Designing a minibinder against a Kingella kingae restriction endonuclease subunit

A protein surface that mixes charged and greasy side chains poses an awkward problem: a binder must cover the nonpolar patches without stranding the neighboring charges away from water. The site studied here, on restriction endonuclease subunit S from Kingella kingae, was such a surface, with arginines and lysines set among leucines, alanines and aromatic rings. The structures were computer predictions, and the effect of each change was judged from how the modelled interface fared, so nothing here was measured.

Target sequence, possibly a single domain of the protein: MENAFLASGGEFVQKKVGDIFQIETGSLVGTEKLTNGEIRRISAKNENNGIIGSFNTLNVEEARHFENFITVNFFGKAFYHPYQASVEMKVHVLKMKNHIFNKYTGLYLTALLDKRFSENYSYGSQLSSSKLKQHDFYIELPYQNNEIAFDYMERFVQQLRAERAQELRAERAQELRAFLKLSNLTDVNLSKDEENALAQLSGSLNWKEFRLDDLFNIATGRDVIIGK

Starting binder, 77 residues long: MFYMMIIPNALFLFFKDEKLRKKYEKLLKEKGLDFETEDIVFEDTGETIYEIIIMGEDTEEVLKILLEIYKQVEKES

Structure prediction before any mutation:
Amino acid sequence: MENAFLASGGEFVQKKVGDIFQIETGSLVGTEKLTNGEIRRISAKNENNGIIGSFNTLNVEEARHFENFITVNFFGKAFYHPYQASVEMKVHVLKMKNHIFNKYTGLYLTALLDKRFSENYSYGSQLSSSKLKQHDFYIELPYQNNEIAFDYMERFVQQLRAERAQELRAERAQELRAFLKLSNLTDVNLSKDEENALAQLSGSLNWKEFRLDDLFNIATGRDVIIGK
Amino acid sequence: MFYMMIIPNALFLFFKDEKLRKKYEKLLKEKGLDFETEDIVFEDTGETIYEIIIMGEDTEEVLKILLEIYKQVEKES
């Protein structure tokens, strides 16, 4: 994939985050105004895709709503939101001027941003919107013909999907089914240990390096245990 | 059975059996989860792998729901 892209005149270019994205920030809403409803609300939480619940925020004057966007919170954690949501303070909303995210470009760019910023900030050293806009924060983007190669981002994610589908065709996925059956043999309901194993499985994705070959996915129980 | 791929903010399920995917679709809808479906056709053999894509949901919560669905499907078979 990457070699063909480079051979066709593609390149990877360091780009400043503040130059690539339009950046806004959510707003504070008092908890007494968050009545039950259908609109997800995103906070500076690093778990649960940042979601703290679903509320009737369209009726709240100070609430800020966005649709189909990436968040980077003040801890530097990035999430993709292909839906409408209201966004809390200290959560920064990233969109692009000349591109509407689809599921594949959204996921690709979220992984880039998460890798760049995650684990670099704390309550004592926060990632503010002004830092995100103004500082020399760079990400490496695929370019072709002097434009961002969004079709390369899509093909990259599609290739990962195709590789996993091929592994299932070759019956290499039997390990996950065996893992799930073993989880059921010890209890009618999930034990704490089984819940922890599932949480560890979902948390074992590692986005350390993700140019071409670095987009990880959970493949099988073998990959969870040994990293097959 | 199914194979699973998890990335931040998305969960992909892959099935060899279209009937099994349809059963999971029904049960996921009953749990109130939004999802998309796609088919992956391999041109060399004509074989199809059936996919469910769950985006923008809490991955751990989705995994709990998937385990509940898995248990239900295994009891019925």
């Amino acid at each position: 994939m990457e070699n063909a892209f480079l051979a066709s005149g593609g390149e990877f270019v360091q780009k400043k985050v503040g130059d690539i994205f339009q950046i806004e920030t959510g707003s504070l809403v008092g908890t007494e105004k968050l009545t039950n409803g259908e609109i997800r609300r995103i906070s500076a939480k690093n778990e649960n895709n940042g979601i703290i619940g679903s509320f009737n925020t369209l009726n709240v004057e100070e609430a800020r709503h966005f649709e189909n966007f990436i968040t980077v919170n003040f801890f530097g954690k990035a999430f993709y939101h292909p839906y409408q949501a209201s966004v809390e303070m200290k959560v920064h909303v990233l969109k692009m001027k000349n591109h509407i995210f689809n599921k594949y470009t959204g996921l690709y760019l979220t992984a880039l941003l998460d890798k760049r910023f995650s684990e670099n900030y704390s309550y004592g050293s926060q990632l503010s919107s002004s830092k995100l806009k103004q500082h020399d924060f760079y990400i490496e983007l695929p370019y072709q013909n002097n434009e961002i190669a969004f079709d390369y981002m899509e093909r990259f994610v599609q290739q990962l999907r195709a590789e996993r589908a091929q592994e299932l065709r070759a019956e290499r996925a039997q390990e996950l089914r065996a893992f799930l059956k073993l989880s059921n043999l010890t209890d009618v309901n999930l034990s704490k240990d089984e819940e922890n194993a599932l949480a560890q499985l979902s948390g074992s994705l590692n986005w350390k390096e993700f140019r071409l070959d670095d987009l990880f996915n959970i493949a099988t129980g073998r990959d969870v245990i040994i990293g097959k | 059975m199914f194979y699973m791929m998890i990335i931040p903010n998305a969960l992909f399920l892959f099935f060899k059996d279209e009937k099994l995917r349809k059963k999971y679709e029904k049960l996921l809808k009953e749990k109130g989860l939004d999802f998309e479906t796609e088919d992956i056709v391999f041109e060399d053999t004509g074989e199809t792998i059936y996919e469910i894509i769950i985006m923008g949901e809490d991955t751990e919560e989705v995994l709990k729901i998937l385990l509940e669905i898995y248990k239900q499907v295994e009891k019925e078979s």

Each variant was made from the incumbent, the best design up to that point, and compared with it. Changes always refer to the binder.

Variant 1. When I40T was applied, predicted binding stayed flat. In the binder's third strand, I40 had rested on target A165, whereas threonine made a hydrogen bond to target R161. The binder shifted, losing the salt bridge from its E38 to that arginine and the contact from its M55 to target Y80. The gain and the losses may have cancelled, and the starting design remained the incumbent.

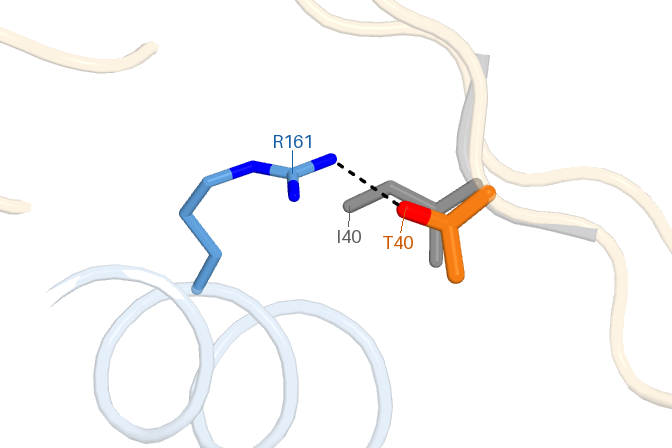
I40T near target R161, with the old binder laid onto the new pose; in the close-ups the old side chain is gray, the new one orange and target residues blue. In every panel, a dashed line is a polar contact in that particular model; a bond that most other predictions lack is treated as absent in the text.

Variant 2. According to the prediction, the F14V variant bound worse than the incumbent. F14, in the second strand, had lain across target R161, R164 and A165, and with valine no reliable placement of the binder emerged. An aromatic ring can cover the nonpolar stems of arginines, which valine was probably too short to do. F14 stayed.

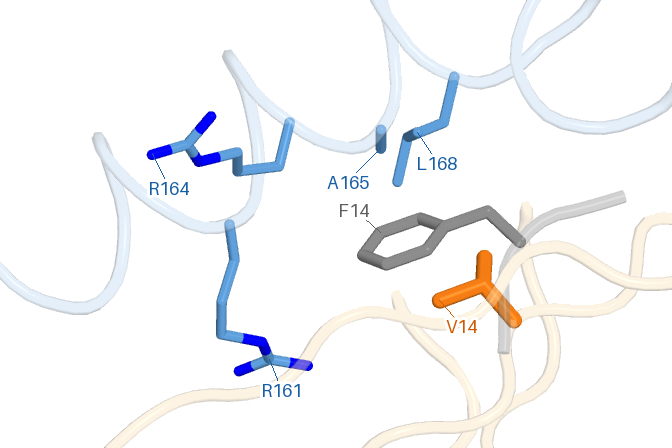
F14V with target R161, R164, A165 and L168.

Variant 3. Predicted binding with I6T held. I6, in the first strand, had touched target L205 and I218, while threonine found no lasting partner. The binder moved, and its E38 again parted from target R161. Neither contact appeared essential, but the change offered no advantage and was set aside.

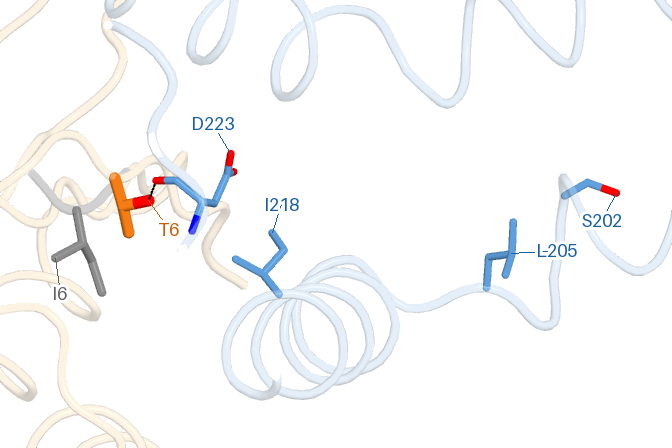
I6T with target S202, L205, I218 and D223.

Variant 4. It seemed from the model that the Y70M variant bound about as strongly as the incumbent. Neither residue at this position in the second helix touched the target consistently, which probably explained the indifference. A shift in pose separated binder M55 from target Y80, and the incumbent stood.

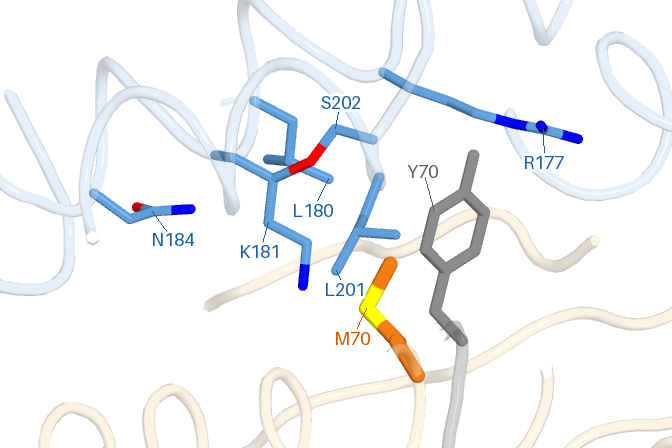
Y70M with target R177, L180, K181, N184, L201 and S202.

Variant 5. With K16Y+E36L+E51D present, the binder's predicted hold loosened. Its loop residue K16 had lain against target L168 and R169 and hydrogen-bonded to the R169 backbone. Its strand residues E36 and E51 had formed salt bridges with target K103 and R161, respectively. Leucine removed one charge and aspartate shortened the reach of the other, but the model settled on no clear arrangement, and no single change could be blamed. All were discarded.

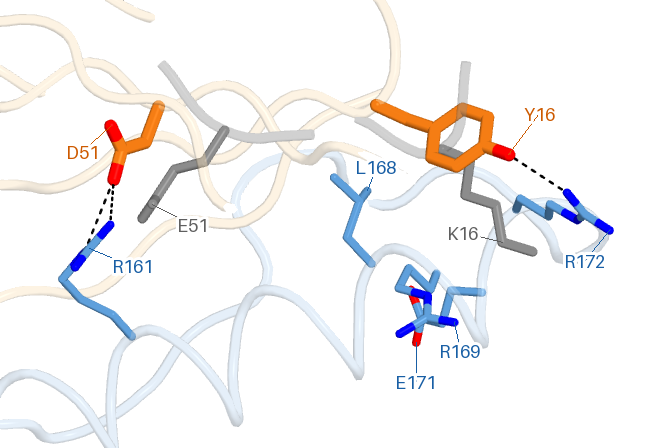
K16Y and E51D with target R161, L168, R169, E171 and R172.

Variant 6. When M55L was applied, computed binding stayed level. M55, in the fourth strand, had spanned target Y80, P82, K103 and L107, and leucine kept only the last two. In the shifted pose, binder E51 pressed more closely on target R161, perhaps offsetting the loss. Methionine was retained for the moment.

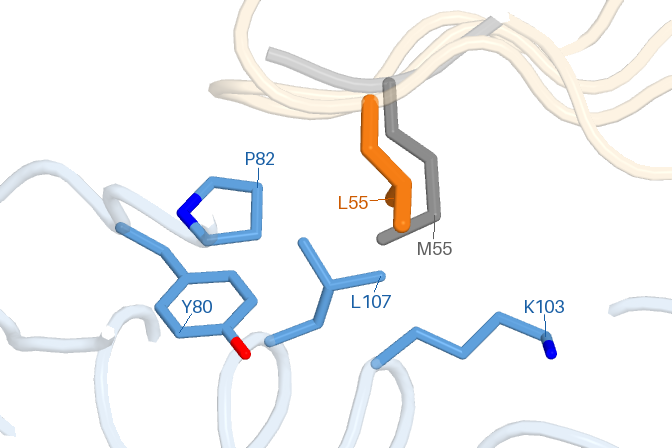
M55L with target Y80, P82, K103 and L107.

Variant 7. The prediction had the E51W variant binding worse than the incumbent. The fourth-strand glutamate had paired with target R161, and with tryptophan the complex had no dependable geometry. Although tryptophan can stack on arginine, the lost charge, the added bulk or both apparently mattered more here. E51 stayed.

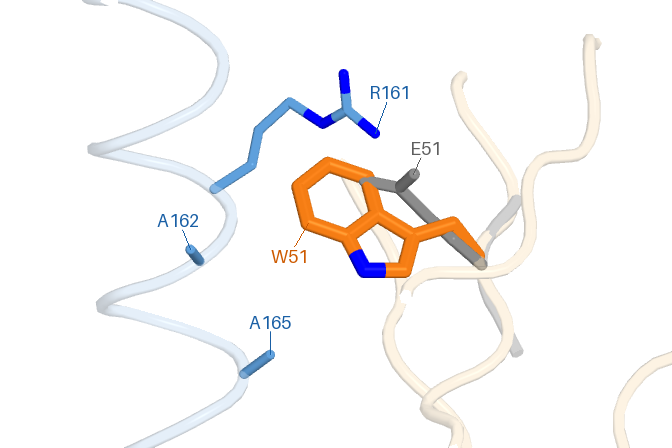
E51W with target R161, A162 and A165.

Variant 8. Modelled binding with I49N worsened. I49, also in the fourth strand, had nestled against target A165, L168 and R169, and the variant could not be placed with any certainty. A polar amide was probably a poor cover for this largely hydrocarbon patch, so isoleucine was kept.

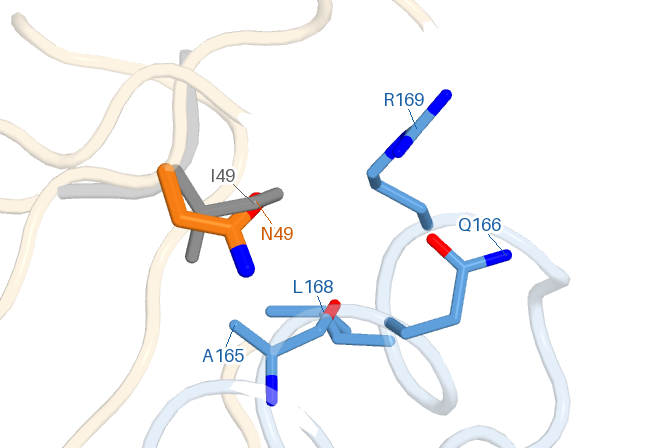
I49N laid onto the earlier design's pose, with target A165, Q166, L168 and R169.

Variant 9. The M1E+Y3P+F14Y variant seemed, in the model, to bind less strongly than the incumbent. The terminal M1 had only grazed target L168, but first-strand Y3 had covered target R164 and L168 and hydrogen-bonded to E167. F14 gained a hydroxyl beside target R161, R164 and A165. No convincing pose resulted. Proline, which lacks a backbone NH and disrupts strands, was a plausible cause, though it was never tested alone. The set was dropped.

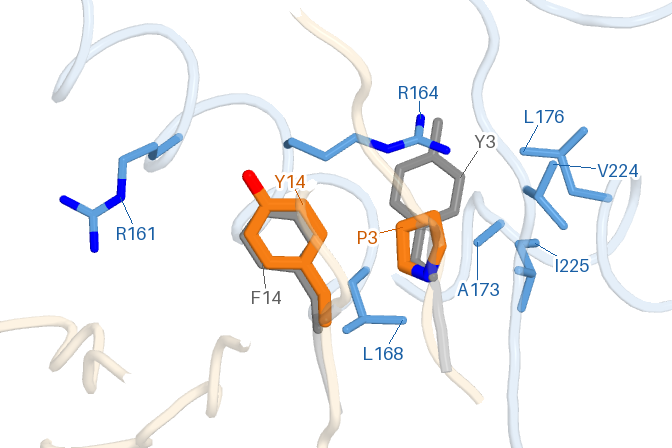
Y3P and F14Y with target R161, R164, L168, A173, L176, V224 and I225.

Variant 10. With M55I present, the binder's predicted hold tightened. Isoleucine kept methionine's contacts with target Y80, P82 and K103 but gave up L107. The pose shifted, adding a backbone hydrogen bond between binder E60 and target N48. Unlike leucine, isoleucine branches at its beta carbon, which suits a strand and may have steadied the packing on Y80 and P82. This variant became the incumbent.

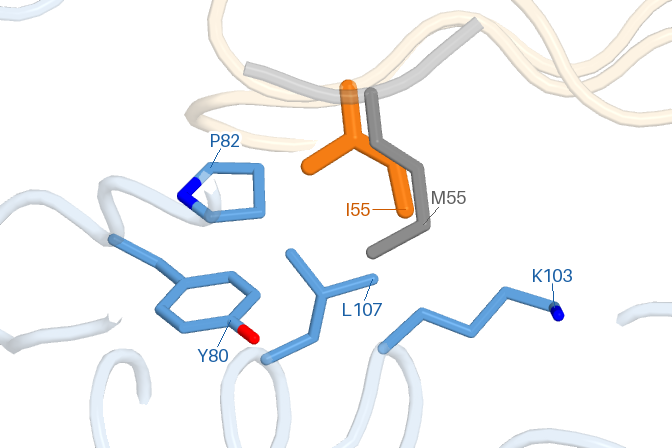
M55I with target Y80, P82, K103 and L107.

Variant 11. When M4L+P8K+L67E was applied, predicted binding went up. The loop proline had merely brushed target L107, whereas lysine lay along target A111 and D114 and formed a salt bridge with D114, despite the like charge of target K77 nearby. First-strand position 4 lost a faint contact with target K181, and second-helix position 67 had no regular partner before or after. As the binder moved, its N9 left target F79 and its E60 lost the bond to target N48. The new salt bridge was the most visible explanation, but no variant isolated it. All three changes were carried forward.

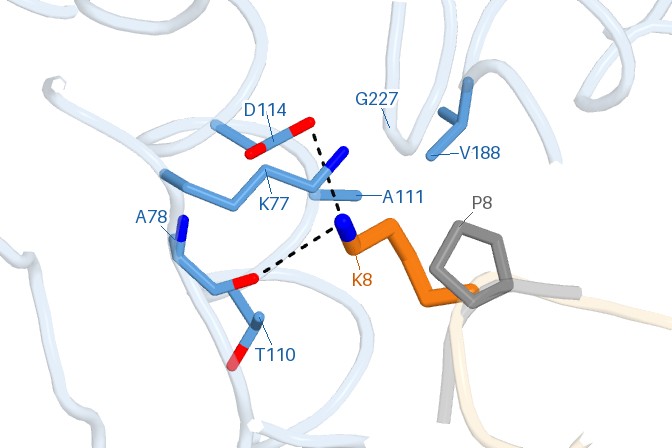
P8K with target K77, A78, T110, A111, D114, V188 and G227.

Variant 12. According to the prediction, the F42Y+I49V+E67R variant bound worse than the incumbent. Third-strand F42 had covered target A165, Q166 and R169; tyrosine kept R169 and hydrogen-bonded to the Q166 backbone, but left A165. V49 no longer reached target L168, and R67 only skimmed target L198 and V224. In the altered pose, binder Y3 gained target R164, while binder I40 and E36 lost their packing on target A165 and K103. Thinner coverage of the target helix may have been responsible, and the incumbent stood.

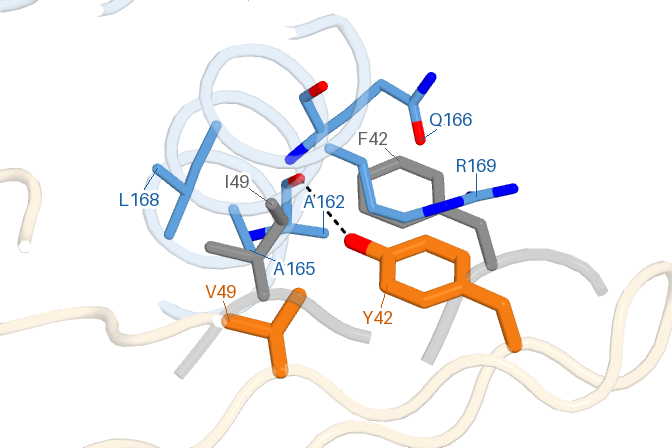
F42Y and I49V with target A162, A165, Q166, L168 and R169.

Variant 13. Predicted binding with K16E+F42T+D58S worsened sharply. E16 formed a salt bridge with target R169, but surrendered lysine's packing on L168 and R169 and its bond to the L168 backbone. T42 touched only target Q166, and in a loop, S58 weakened aspartate's contact with target N48. The binder slid: its F14 and I40 found new contacts, but its M1, Y3 and M5 lost target E171, E167 and L160. One new charge pair apparently could not repay so much lost packing, and the set was rejected.

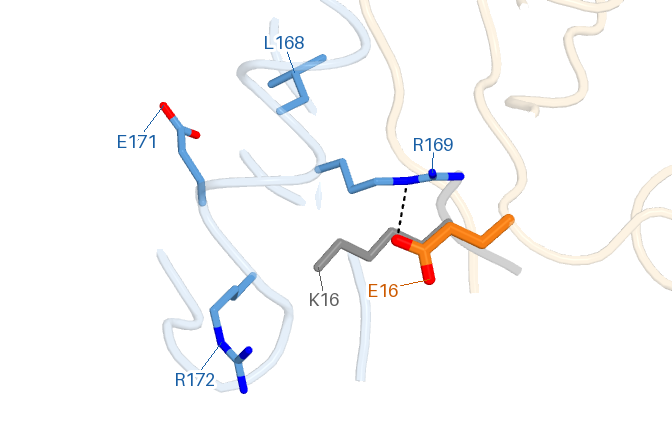
K16E with target L168, R169, E171 and R172.

Variant 14. The I49V+E51K+G56A variant appeared in the model to bind far less strongly than the incumbent. It trimmed the side chain over target A165, L168 and R169, and put a positive charge in place of the partner of target R161. It also added a methyl to a loop glycine whose backbone had bonded to target N49 and Y83. The binder's position became uncertain. Charge repulsion was a likely contributor, though the effects could not be separated. None of these changes was kept.

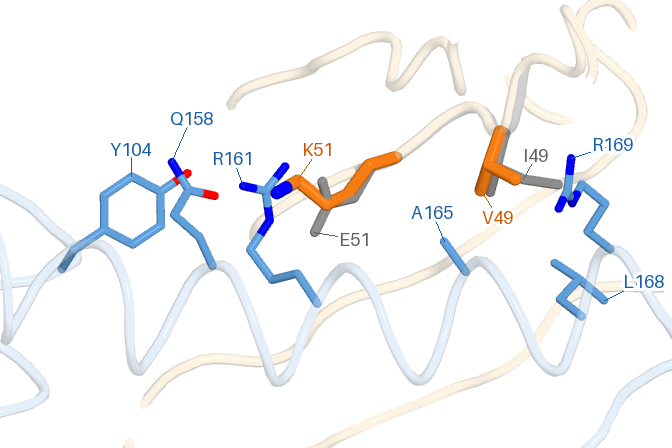
I49V and E51K laid onto the earlier design's pose, with target Y104, Q158, R161, A165, L168 and R169.

Variant 15. With Y70F present, the predicted hold was unchanged. Y70 had by then come to graze target L205 and N206, and phenylalanine made no persistent contact. A salt bridge appeared elsewhere, between binder D34 and target R40, without evident benefit. As with methionine, the position seemed peripheral, and tyrosine stayed.

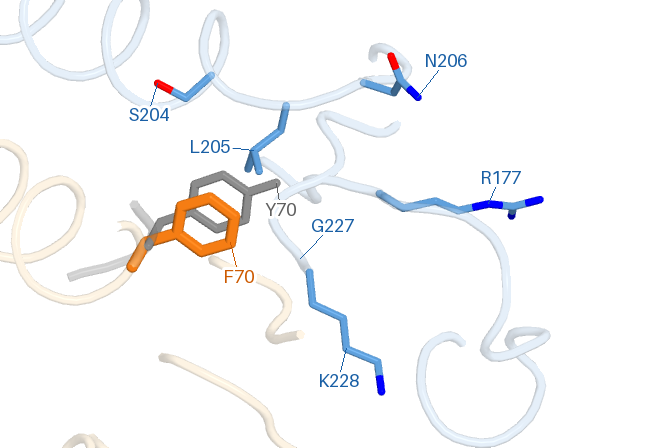
Y70F with target R177, S204, L205, N206, G227 and K228.

Variant 16. When G56S was applied, predicted binding went down. Glycine's backbone hydrogen bonds to target N49 and Y83 gave way to a glancing contact with N49. Binder E57 gained packing on target R40, I51 and Y83, but binder I55 lost target Y80. The loop may have needed a backbone shape that only glycine adopts easily, which would also fit the variant containing alanine. G56 was retained.

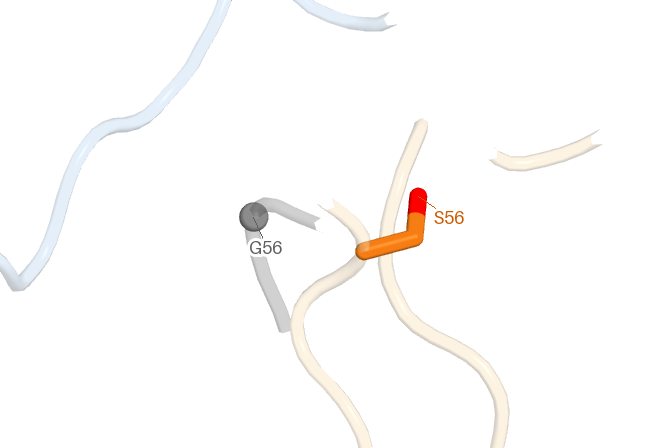
G56S, with the old binder laid onto the new pose and no target residue near enough to draw.

Variant 17. The prediction had the A10G variant binding better than the incumbent. In the second strand, alanine had sat against target L107, which glycine hardly reached. The gains lay elsewhere: binder K8, N9 and I55 picked up target T110, F79 and L107, respectively, although binder N9 and G56 lost hydrogen bonds to target N49. Removing the methyl may have let the neighboring residues settle closer. This variant became the incumbent.

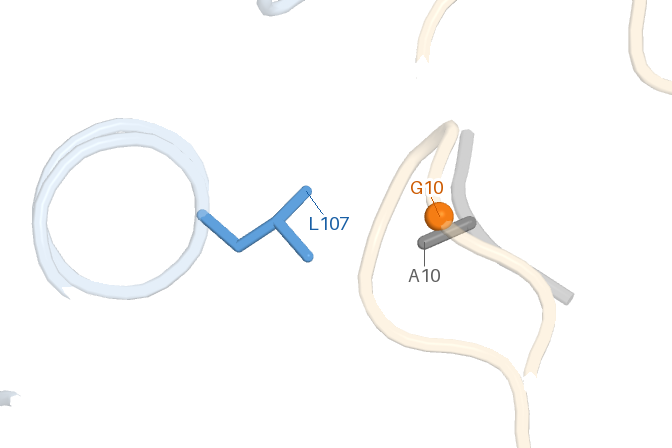
A10G with target L107.

Variant 18. Computed binding with L11Y+E25I+Y70F worsened. Second-strand position 11 and first-helix position 25 had no steady target partner before or after, while F70 lost tyrosine's packing on target L205. The pose shifted, taking binder N9 off target F79, though binder Y3 gained target F210 and binder G56 regained its bond to target N49. Since Y70F alone had been neutral in an earlier incumbent, the contacts gave no clear explanation. The set was not adopted.

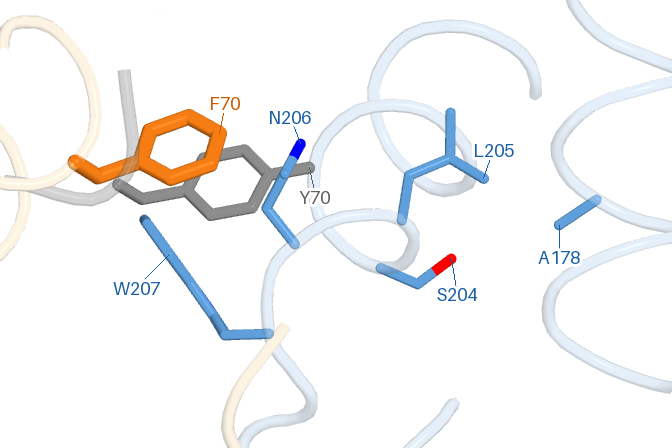
Y70F with target A178, S204, L205, N206 and W207.

The best design overall was variant 17, carrying M4L+P8K+A10G+M55I+L67E. It was predicted to bind far better than the start, with a confidently modelled interface.

Final binder: MFYLMIIKNGLFLFFKDEKLRKKYEKLLKEKGLDFETEDIVFEDTGETIYEIIIIGEDTEEVLKILEEIYKQVEKES

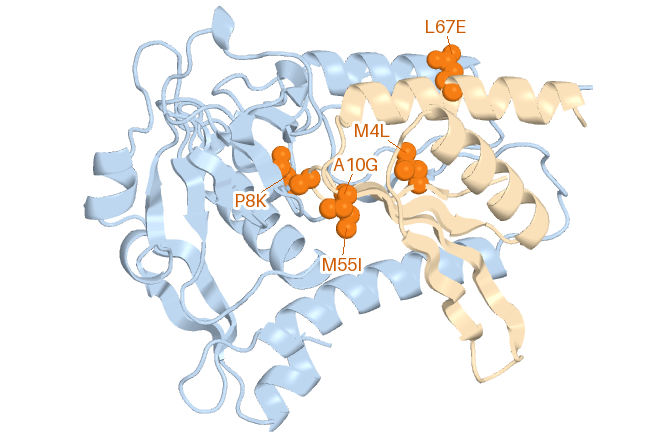
The whole final complex, with the target pale blue, the binder pale orange and the side chains that differ from the start as orange spheres.

The predictions favored, above all, large nonpolar side chains over the target helix running through R161, R164, A165, L168 and R169. Binder F14 and I49 had the clearest support from single changes, with Y3, M5, K16 and F42 completing the cover. Acidic residues met the exposed charges: binder E51 paired with target R161, D44 and E47 with R169, and E36 and E38 with K103. Of these, only E51 was tested alone.

On the adjoining patch, the predictions favored isoleucine at binder position 55 against target Y80, P82, K103 and L107, and glycine at positions 10 and 56. Lysine at position 8 suited target D114, although it shared credit with L4 and E67. In the final model, those two lay against target L180 and against Q200, L201 and S204, respectively. Binder positions 6, 40 and 70 tolerated the single changes tried.

The changes to avoid, by the same predictions, were a small side chain at binder position 14, a polar one at 49, loss of the glutamate at 51 and a side chain at 56. On evidence from combined changes only, it also looked costly to trade packing along the target helix for an isolated hydrogen bond or salt bridge.